Designing a minibinder against the sulfur carrier protein CysO

The target was CysO, a small bacterial protein that carries sulfur for cysteine synthesis. The site was one face of its beta sheet, together with the neighbouring loops, a short helix and the C-terminal tail.

The target sequence was: MPRVFIPPLLQRFTSGEDFVEIEGSTVREVVQNLEVEYPGIRDRICQEDRINPGIAVAVDGQISNEGMRRKVGPDSELQFIPAIGGG

The starting binder, a helical protein of 90 residues, was: SKEERVTKAFKKLMKVLKKVLKKEFGKEKAEEFAANAESFFNPAVKRIGTKLGLNMIKFLIYVLGQAVDKLKDKKEAEKLLKDLVNAVKN

Predicted starting complex, target first:
């Protein structure tokens, strides 16, 4: 089951949890399942199936340009970090 | 230790970066960015001896670099960012 790093900005949705376990094989699926568990969190991460420009995303600490369709393994860690100046 | 050197370099950078971000982007955005960066740093540096922890630190360095690049007054932050990169490599 993937683990997801939740930055402090988003932890009000997870009741203070900084790591949560969420099913999904893509960033899109993980974000969809996050929204089911924590209503309201998706709007802070993405808009219209695109990652918000003020959010940096990595899987296992690695960045890519794949966005929402990026694959997430069953033992992977998905990480979100708010960025400055995100447009 | 590597963890201690990287932590020291990160703290020096964040002290300067938070100050300049407050001046250029305002207190609220600066404190939010710093809190998020510091919260991510802690679990990453504890695992710095592993492939995952090293990659997490490199991801954070990327995010910090993007922030430094947006500063008008970036000279001191750029130097400290290079010091952090060197601490991670050595």
């Amino acid at each position: 089951m993937p683990r997801v790093f939740i930055p402090p900005l988003l932890q009000r949705f997870t009741s203070g949890e900084d790591f949560v376990e969420i099913e999904g094989s893509t960033v899109r699926e993980v974000v969809q399942n996050l929204e089911v568990e924590y209503p309201g969190i998706r709007d802070r991460i993405c808009q219209e199936d695109r990652i918000n420009p003020g959010i940096a995303v990595a899987v296992d600490g690695q960045i890519s340009n794949e966005g929402m369709r990026r694959k997430v393994g069953p033992d992977s860690e998905l990480q979100f970090i708010p960025a400055i100046g995100g447009g | 230790s590597k963890e201690e050197r990287v932590t020291k370099a990160f703290k020096k950078l964040m002290k300067v970066l938070k100050k300049v971000l407050k001046k250029e982007f305002g207190k609220e955005k600066a404190e939010e960015f710093a809190a998020n960066a510091e919260s991510f740093f802690n679990p990453a540096v504890k695992r710095i001896g592993t492939k995952l922890g090293l990659n997490m630190i490199k991801f954070l360095i990327y995010v910090l670099g993007q922030a430094v690049d947006k500063l008008k007054d970036k000279k001191e932050a750029e130097k400290l960012l290079k010091d952090l990169v060197n601490a991670v490599k050595n």

All the structures and binding effects described here were inferred by computation, and none was measured.

The binder's second helix lay against target residues including Phe5, Pro8 and Phe19, and its third covered much of the stretch from target Ala56 to Ile63. Side chains from all three helices gathered around Ile84 in the target's tail. Each variant made two changes to the working design, meaning the best binder so far, and was compared with it.

The first variant changed binder Asn36 to Asp and Met56 to Leu. Asn36 had rested against target Pro7, Pro8 and Pro82 and hydrogen-bonded to the Leu9 backbone, while Met56 had only grazed target Gly61, Glu77 and Gln79. Predicted affinity stayed about level, and neither change was kept. Asp36 made the same contacts as the similarly shaped asparagine, and Leu56 settled against target Gln79.

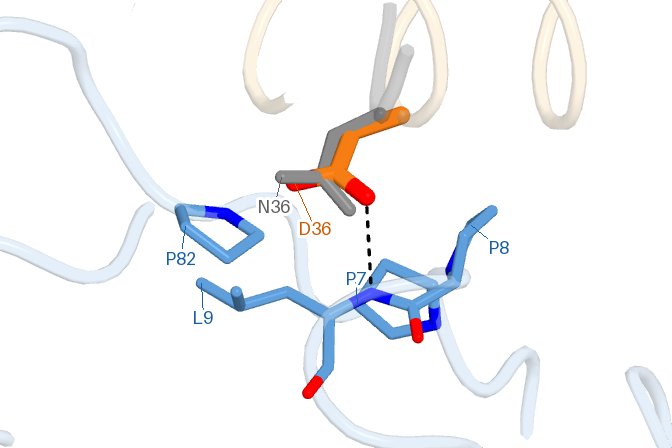
Binder Asn36 to Asp, with the old side chain in gray, the new one in orange, and target Pro7, Pro8, Leu9 and Pro82 in blue. These views use one predicted model apiece and draw its polar contacts as dashes; the description keeps to bonds found in a majority of the models.

Next came Phe33 to Ile and Ala67 to Phe. Both original residues had touched target Ile84, and Phe33 had also met Ala83. The modelled interface deteriorated severely, and the binder could no longer be placed reliably. Removing a ring on one side of the target's tail and adding one on another may have distorted the space that held it.

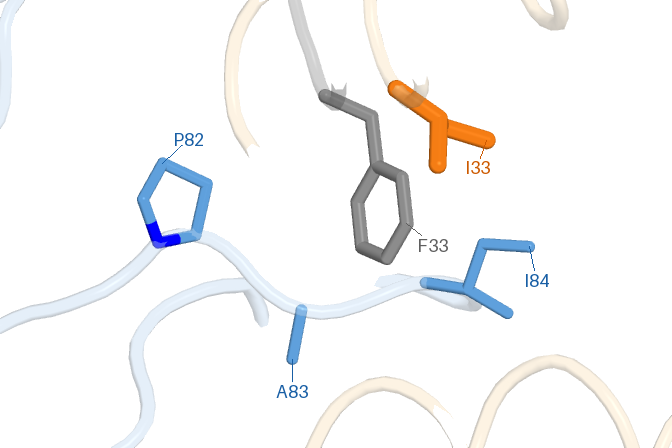
Binder Phe33 to Ile, beside target Pro82, Ala83 and Ile84.

Asn36 to Asp, at the position among the target's prolines, was then paired with Pro43 to Lys. Binder Pro43, in the second helix, had leaned on target Phe19. Predicted affinity rose, and both changes entered the working design. Lys43 still met Phe19 and added a salt bridge to target Asp18, while Asp36 kept the backbone hydrogen bond but left target Pro8. The new charge pair and the removal of a proline from a helix were plausible reasons, although neither change was tested alone.

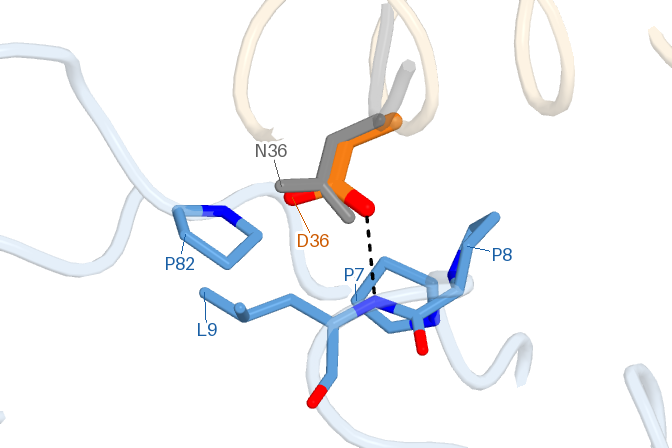
Binder Asn36 to Asp, among target Pro7, Pro8, Leu9 and Pro82.

Also in the second helix came Asp36 to Trp and Phe40 to Trp. Asp36 had bonded to the backbone of target Leu9, and Phe40 had covered target Phe5, Gln79 and Ile81. Predicted affinity fell. Trp36 traded its bond for one to target Gln79, Trp40 met Phe19 in place of Ile81, and binder Arg47 lost its salt bridge to target Glu77. The two bulky rings probably shifted the helix on the sheet.

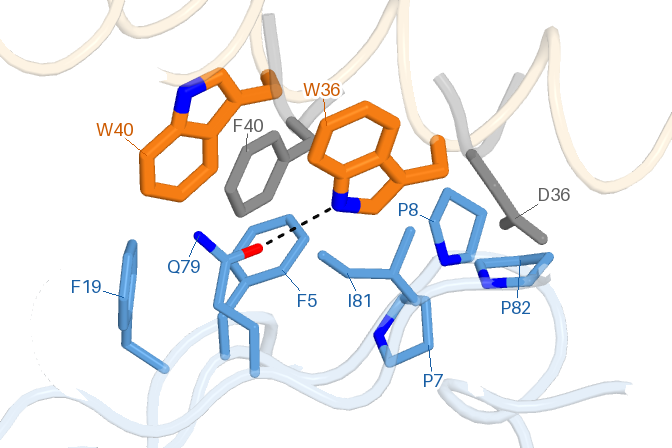
Binder Asp36 to Trp and Phe40 to Trp, with target residues including Phe5, Phe19, Gln79 and Ile81.

In the third helix, Asn55 to Gln accompanied Lys70 to Leu. Asn55 had lain against target Gly61 and Gln62, and Lys70 had hydrogen-bonded to the backbone of target Ile84. The result was a steep fall in predicted affinity. Gln55 kept the same neighbours, while Leu70 touched target Ile84 and Gly85 with a side chain unable to hydrogen-bond. That loss may have contributed, but it hardly explained so large an effect.

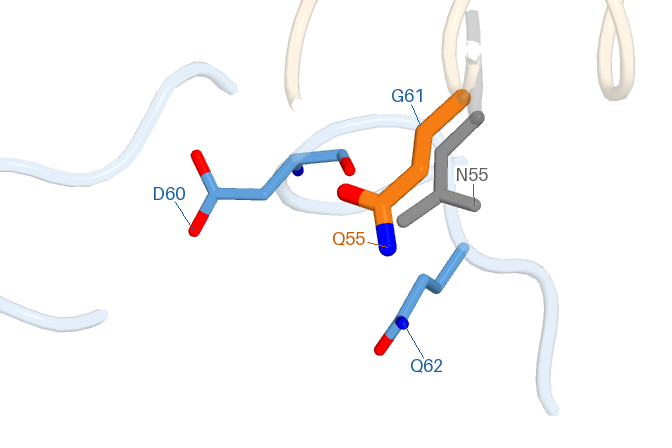
Binder Asn55 to Gln, next to target Asp60, Gly61 and Gln62.

Glu3 to Ala and Val16 to Glu both lay in the binder's first helix, at positions with no lasting target contact. The modelled interface improved, and the pair was carried forward. Neither new residue engaged the target, although binder Lys70 again rested against target Ile84. The contacts offered little explanation; an effect on the binder's own fold was possible.

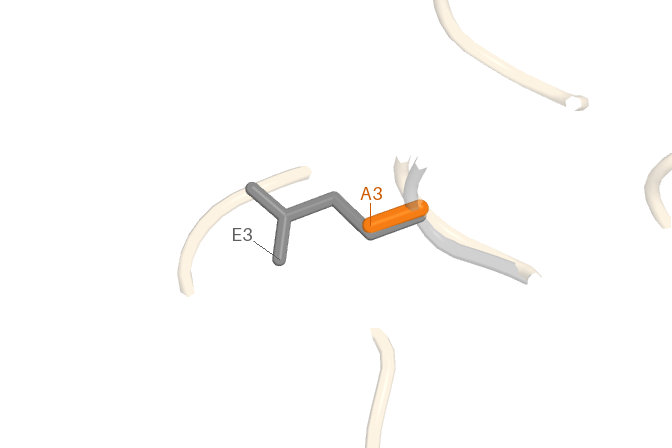
Binder Glu3 to Ala, with no target residue near enough to be drawn.

Another variant combined Leu52 to Lys with Gln66 to Lys in the third helix. Leu52 had sat against target Asp60, and Gln66 had had no regular partner. Predicted affinity fell sharply, even though Lys52 formed salt bridges with target Asp60 and Glu77 and Lys66 stayed clear of the target. Perhaps those bridges did not repay the cost of drawing charged groups out of water.

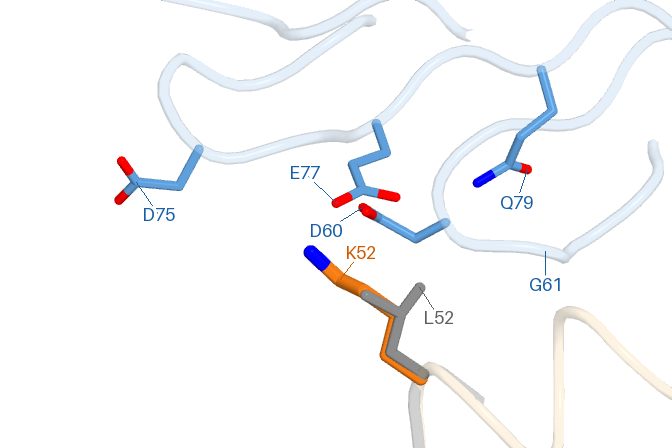
Binder Leu52 to Lys, with target residues including Asp60, Asp75 and Glu77.

Then came Phe25 to Trp and Phe40 to Leu. Phe25, in the first helix, had met target Ile84 and Gly85, and Phe40 had spanned target Phe5, Gln79 and Ile81. The modelled interface deteriorated badly. Trp25 retained both partners, but Leu40 no longer reached Gln79, and binder Phe33 lost target Ala83. Leucine may have been too small to cover this patch of sheet, though the tryptophan could have shared the blame.

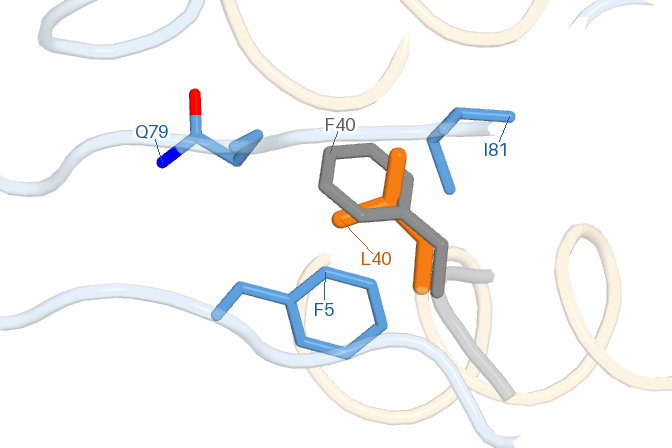
Binder Phe40 to Leu, over target Phe5, Gln79 and Ile81.

Lys27 to Glu was tried with a reversal, Asp36 to Asn. Lys27 had made no consistent contact from the second helix, whereas Asp36 had engaged target Pro7, Pro82 and the Leu9 backbone. There was little movement in predicted affinity, so the working design stood. Glu27 remained free of the target, and Asn36 kept the hydrogen bond while touching target Pro8, Leu9 and Pro82. Size and hydrogen bonding seemed to matter more than charge at position 36.

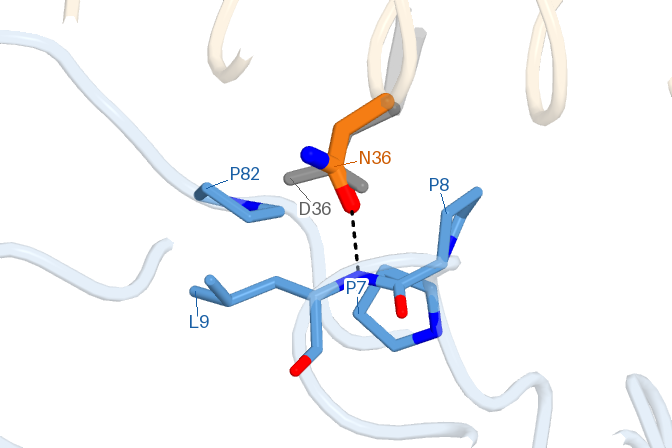
Binder Asp36 to Asn, with target Pro7, Pro8, Leu9 and Pro82.

The following variant made the changes Ala35 to Leu and Val63 to Met. Ala35 had just brushed target Pro8, and Val63 had pressed on target Ile81 from the third helix. Predicted affinity fell a long way, and no dependable arrangement of the complex emerged. One or both of the larger side chains may have lacked room.

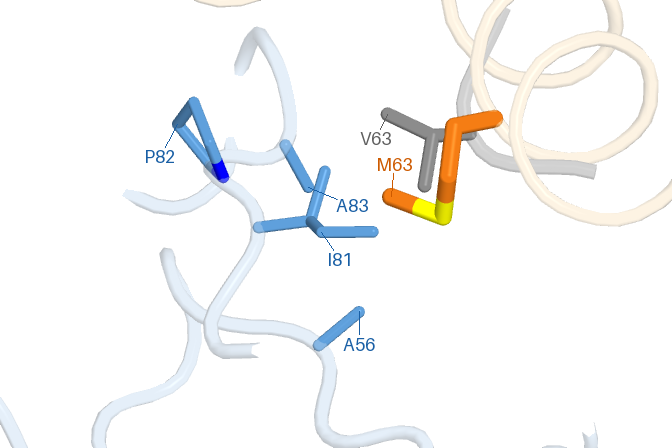
Binder Val63 to Met, near target Ala56, Ile81, Pro82 and Ala83.

Arg47 to Glu and Phe59 to Tyr followed. Arg47, in the second helix, had paired with target Glu77 while lying near the like-charged Arg3. Phe59, in the third, had nestled among target Ala56, Val57, Ala58, Gly61, Ile63 and Ile81. The modelled interface deteriorated drastically, leaving the binder's position uncertain. Glutamate could have repelled Glu77, and the tyrosine hydroxyl could have been a poor fit for that largely nonpolar patch.

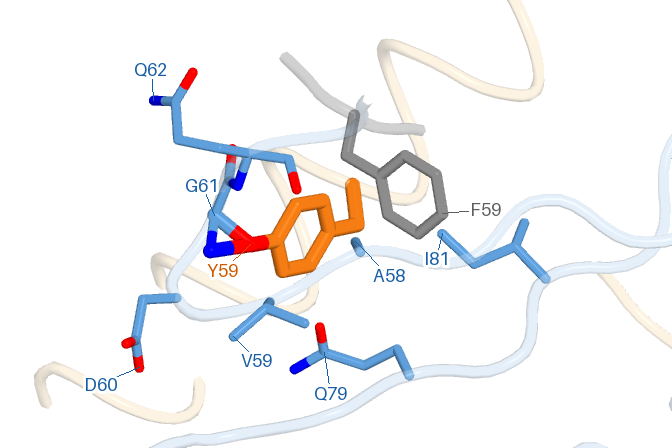
Binder Phe59 to Tyr, with target residues including Ala58, Gly61, Gln79 and Ile81.

Ala35 to Val was then combined with Arg47 to Trp, altering the light contact with target Pro8 and the partner of target Glu77. A large fall in predicted affinity followed, with no trustworthy contacts to read. Tryptophan could not have made the salt bridge, and branched valine suits a helix less well than alanine, so either might have been responsible.

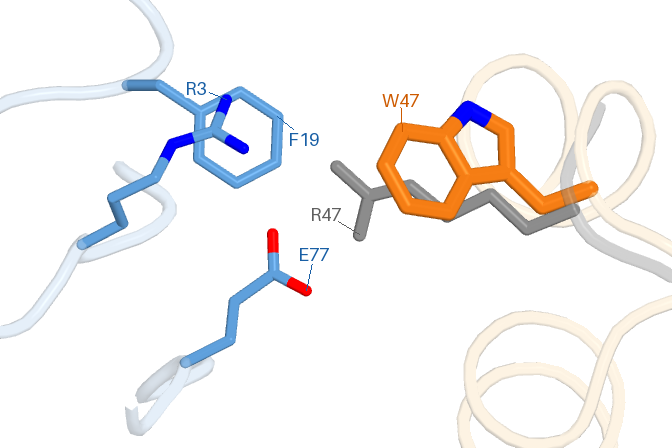
Binder Arg47 to Trp, beside target Arg3, Phe19 and Glu77.

Phe40 to Leu appeared again, now with Lys43 to Tyr. Phe40 had lain on the target's sheet, and Lys43 had joined target Asp18 and Phe19. The modelled interface deteriorated greatly. Leu40 once more missed target Gln79. Tyr43 kept Phe19 and hydrogen-bonded to target Arg3, but the binder's salt bridges to Asp18 and Glu77 both disappeared. The new bond apparently could not make up for these losses.

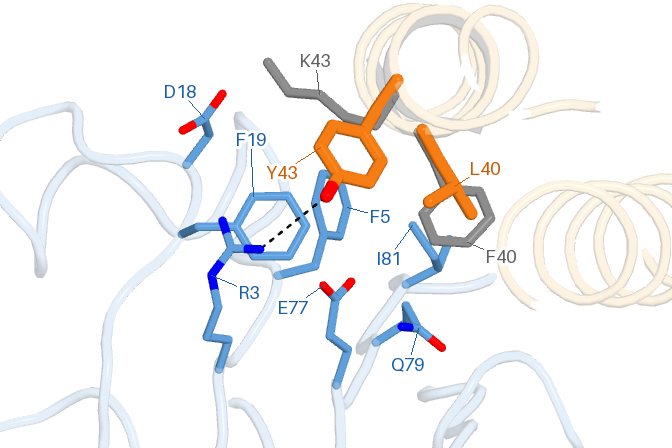
Binder Lys43 to Tyr and Phe40 to Leu, with target residues including Arg3, Phe5, Asp18, Phe19 and Gln79.

The next pair was Phe25 to Val and Met56 to Leu. Phe25 had covered target Ile84 and Gly85, while Met56 had skimmed target Gly61, Glu77 and Gln79. Predicted affinity fell heavily. Leu56 met Gln79, Val25 reached only Ile84, and binder Lys70 let go of the tail. Since Leu56 had been tolerated in the first variant, suspicion lay mainly on the missing ring at position 25.

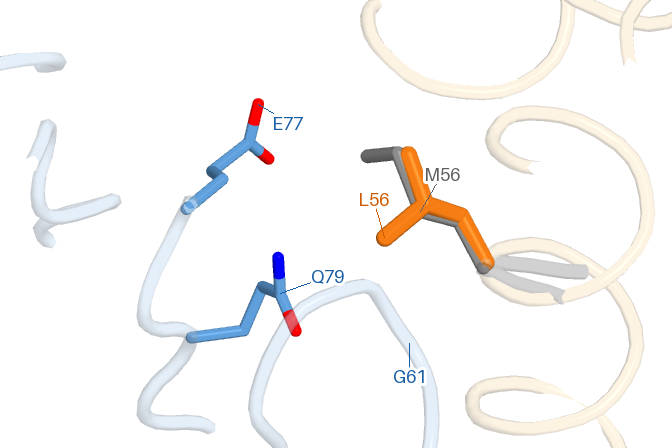
Binder Met56 to Leu, facing target Gly61, Glu77 and Gln79.

Glu32 to Gln and Ser39 to Ala altered the binder's second helix where it met the target's short helix, Glu32 at Leu9 and Ser39 at Pro8. Predicted affinity rose, and this variant became the working design. Both new residues kept the same partners, and binder Asn55 picked up target Gln62. Removing a charge and a hydroxyl may have suited the nonpolar leucine and proline, though the two effects could not be separated.

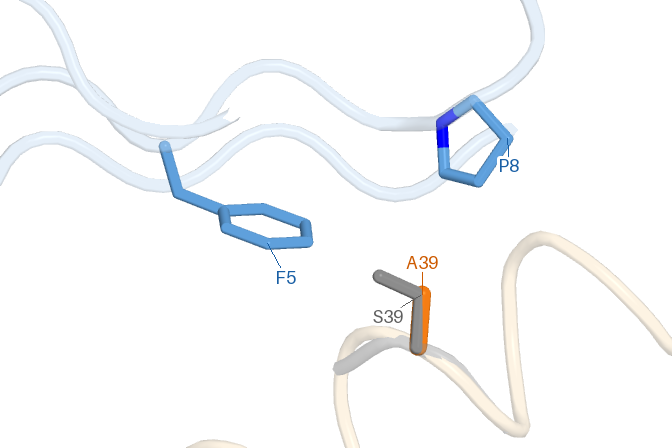
Binder Ser39 to Ala, next to target Phe5 and Pro8.

Gln32 to Glu was then paired with Met56 to Glu. Gln32 had rested on target Leu9, and Met56 had lain loosely by target Gly61, Glu77 and Gln79. The modelled interface deteriorated sharply. Glu32 still touched Leu9, while Glu56 hydrogen-bonded to Gln79 but brought its negative charge close to Glu77. Repulsion was a likely cause, perhaps compounded by the restored charge at position 32.

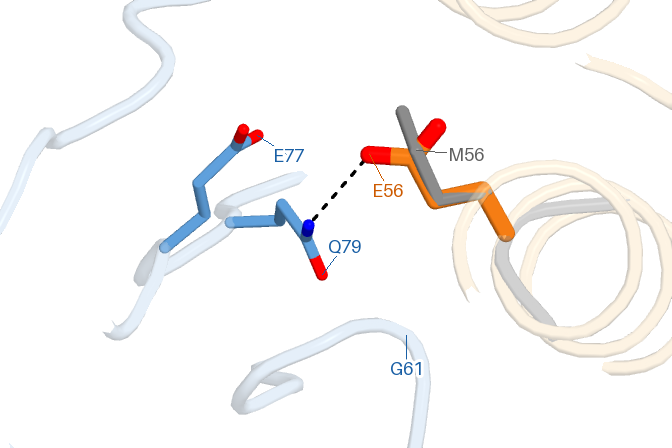
Binder Met56 to Glu, facing target Gly61, Glu77 and Gln79.

The best design overall therefore carried Glu3 to Ala, Val16 to Glu, Glu32 to Gln, Asn36 to Asp, Ser39 to Ala and Pro43 to Lys. Its interface was modelled with confidence, and its predicted affinity had risen far above that of the starting binder.

Its sequence was: SKAERVTKAFKKLMKELKKVLKKEFGKEKAEQFAADAEAFFNKAVKRIGTKLGLNMIKFLIYVLGQAVDKLKDKKEAEKLLKDLVNAVKN

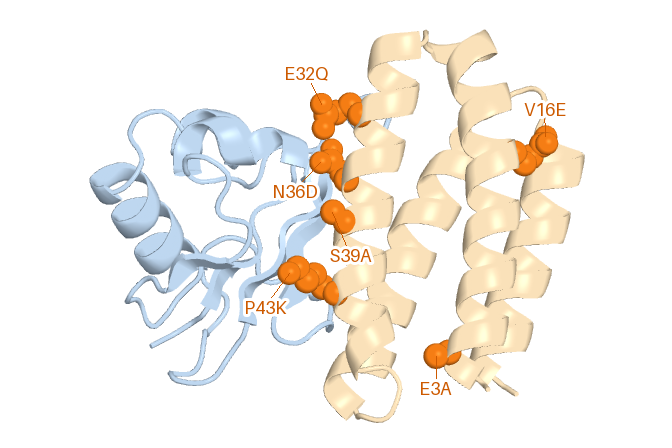
The whole final complex, with the target in pale blue, the binder in pale orange, and the side chains that differ from the start as orange spheres.

What did CysO want from a binder? Because changes came in pairs, the lessons for single positions remained inferences. The predictions favored a nonpolar centre, with binder Phe40, Phe59 and Val63 on the sheet around target Ile81, and binder Leu21, Phe25, Phe33 and the long side chain of Lys70 around target Ile84. At the edge, they favored positive side chains at binder positions 43 and 47, opposite target Asp18 and Glu77. Beside the target's short helix, they favored Asp or Asn at position 36 for the backbone hydrogen bond, and the neutral pairing of Gln32 with Ala39.

The predictions went against variants that replaced the interface phenylalanines, enlarged binder Ala35 or Val63, or put an acid at position 56 near target Glu77. Nor were extra salt bridges enough in themselves, as the variant with Lys52 showed. The favored binder kept its close-fitting aromatic centre intact and placed complementary charges around the rim.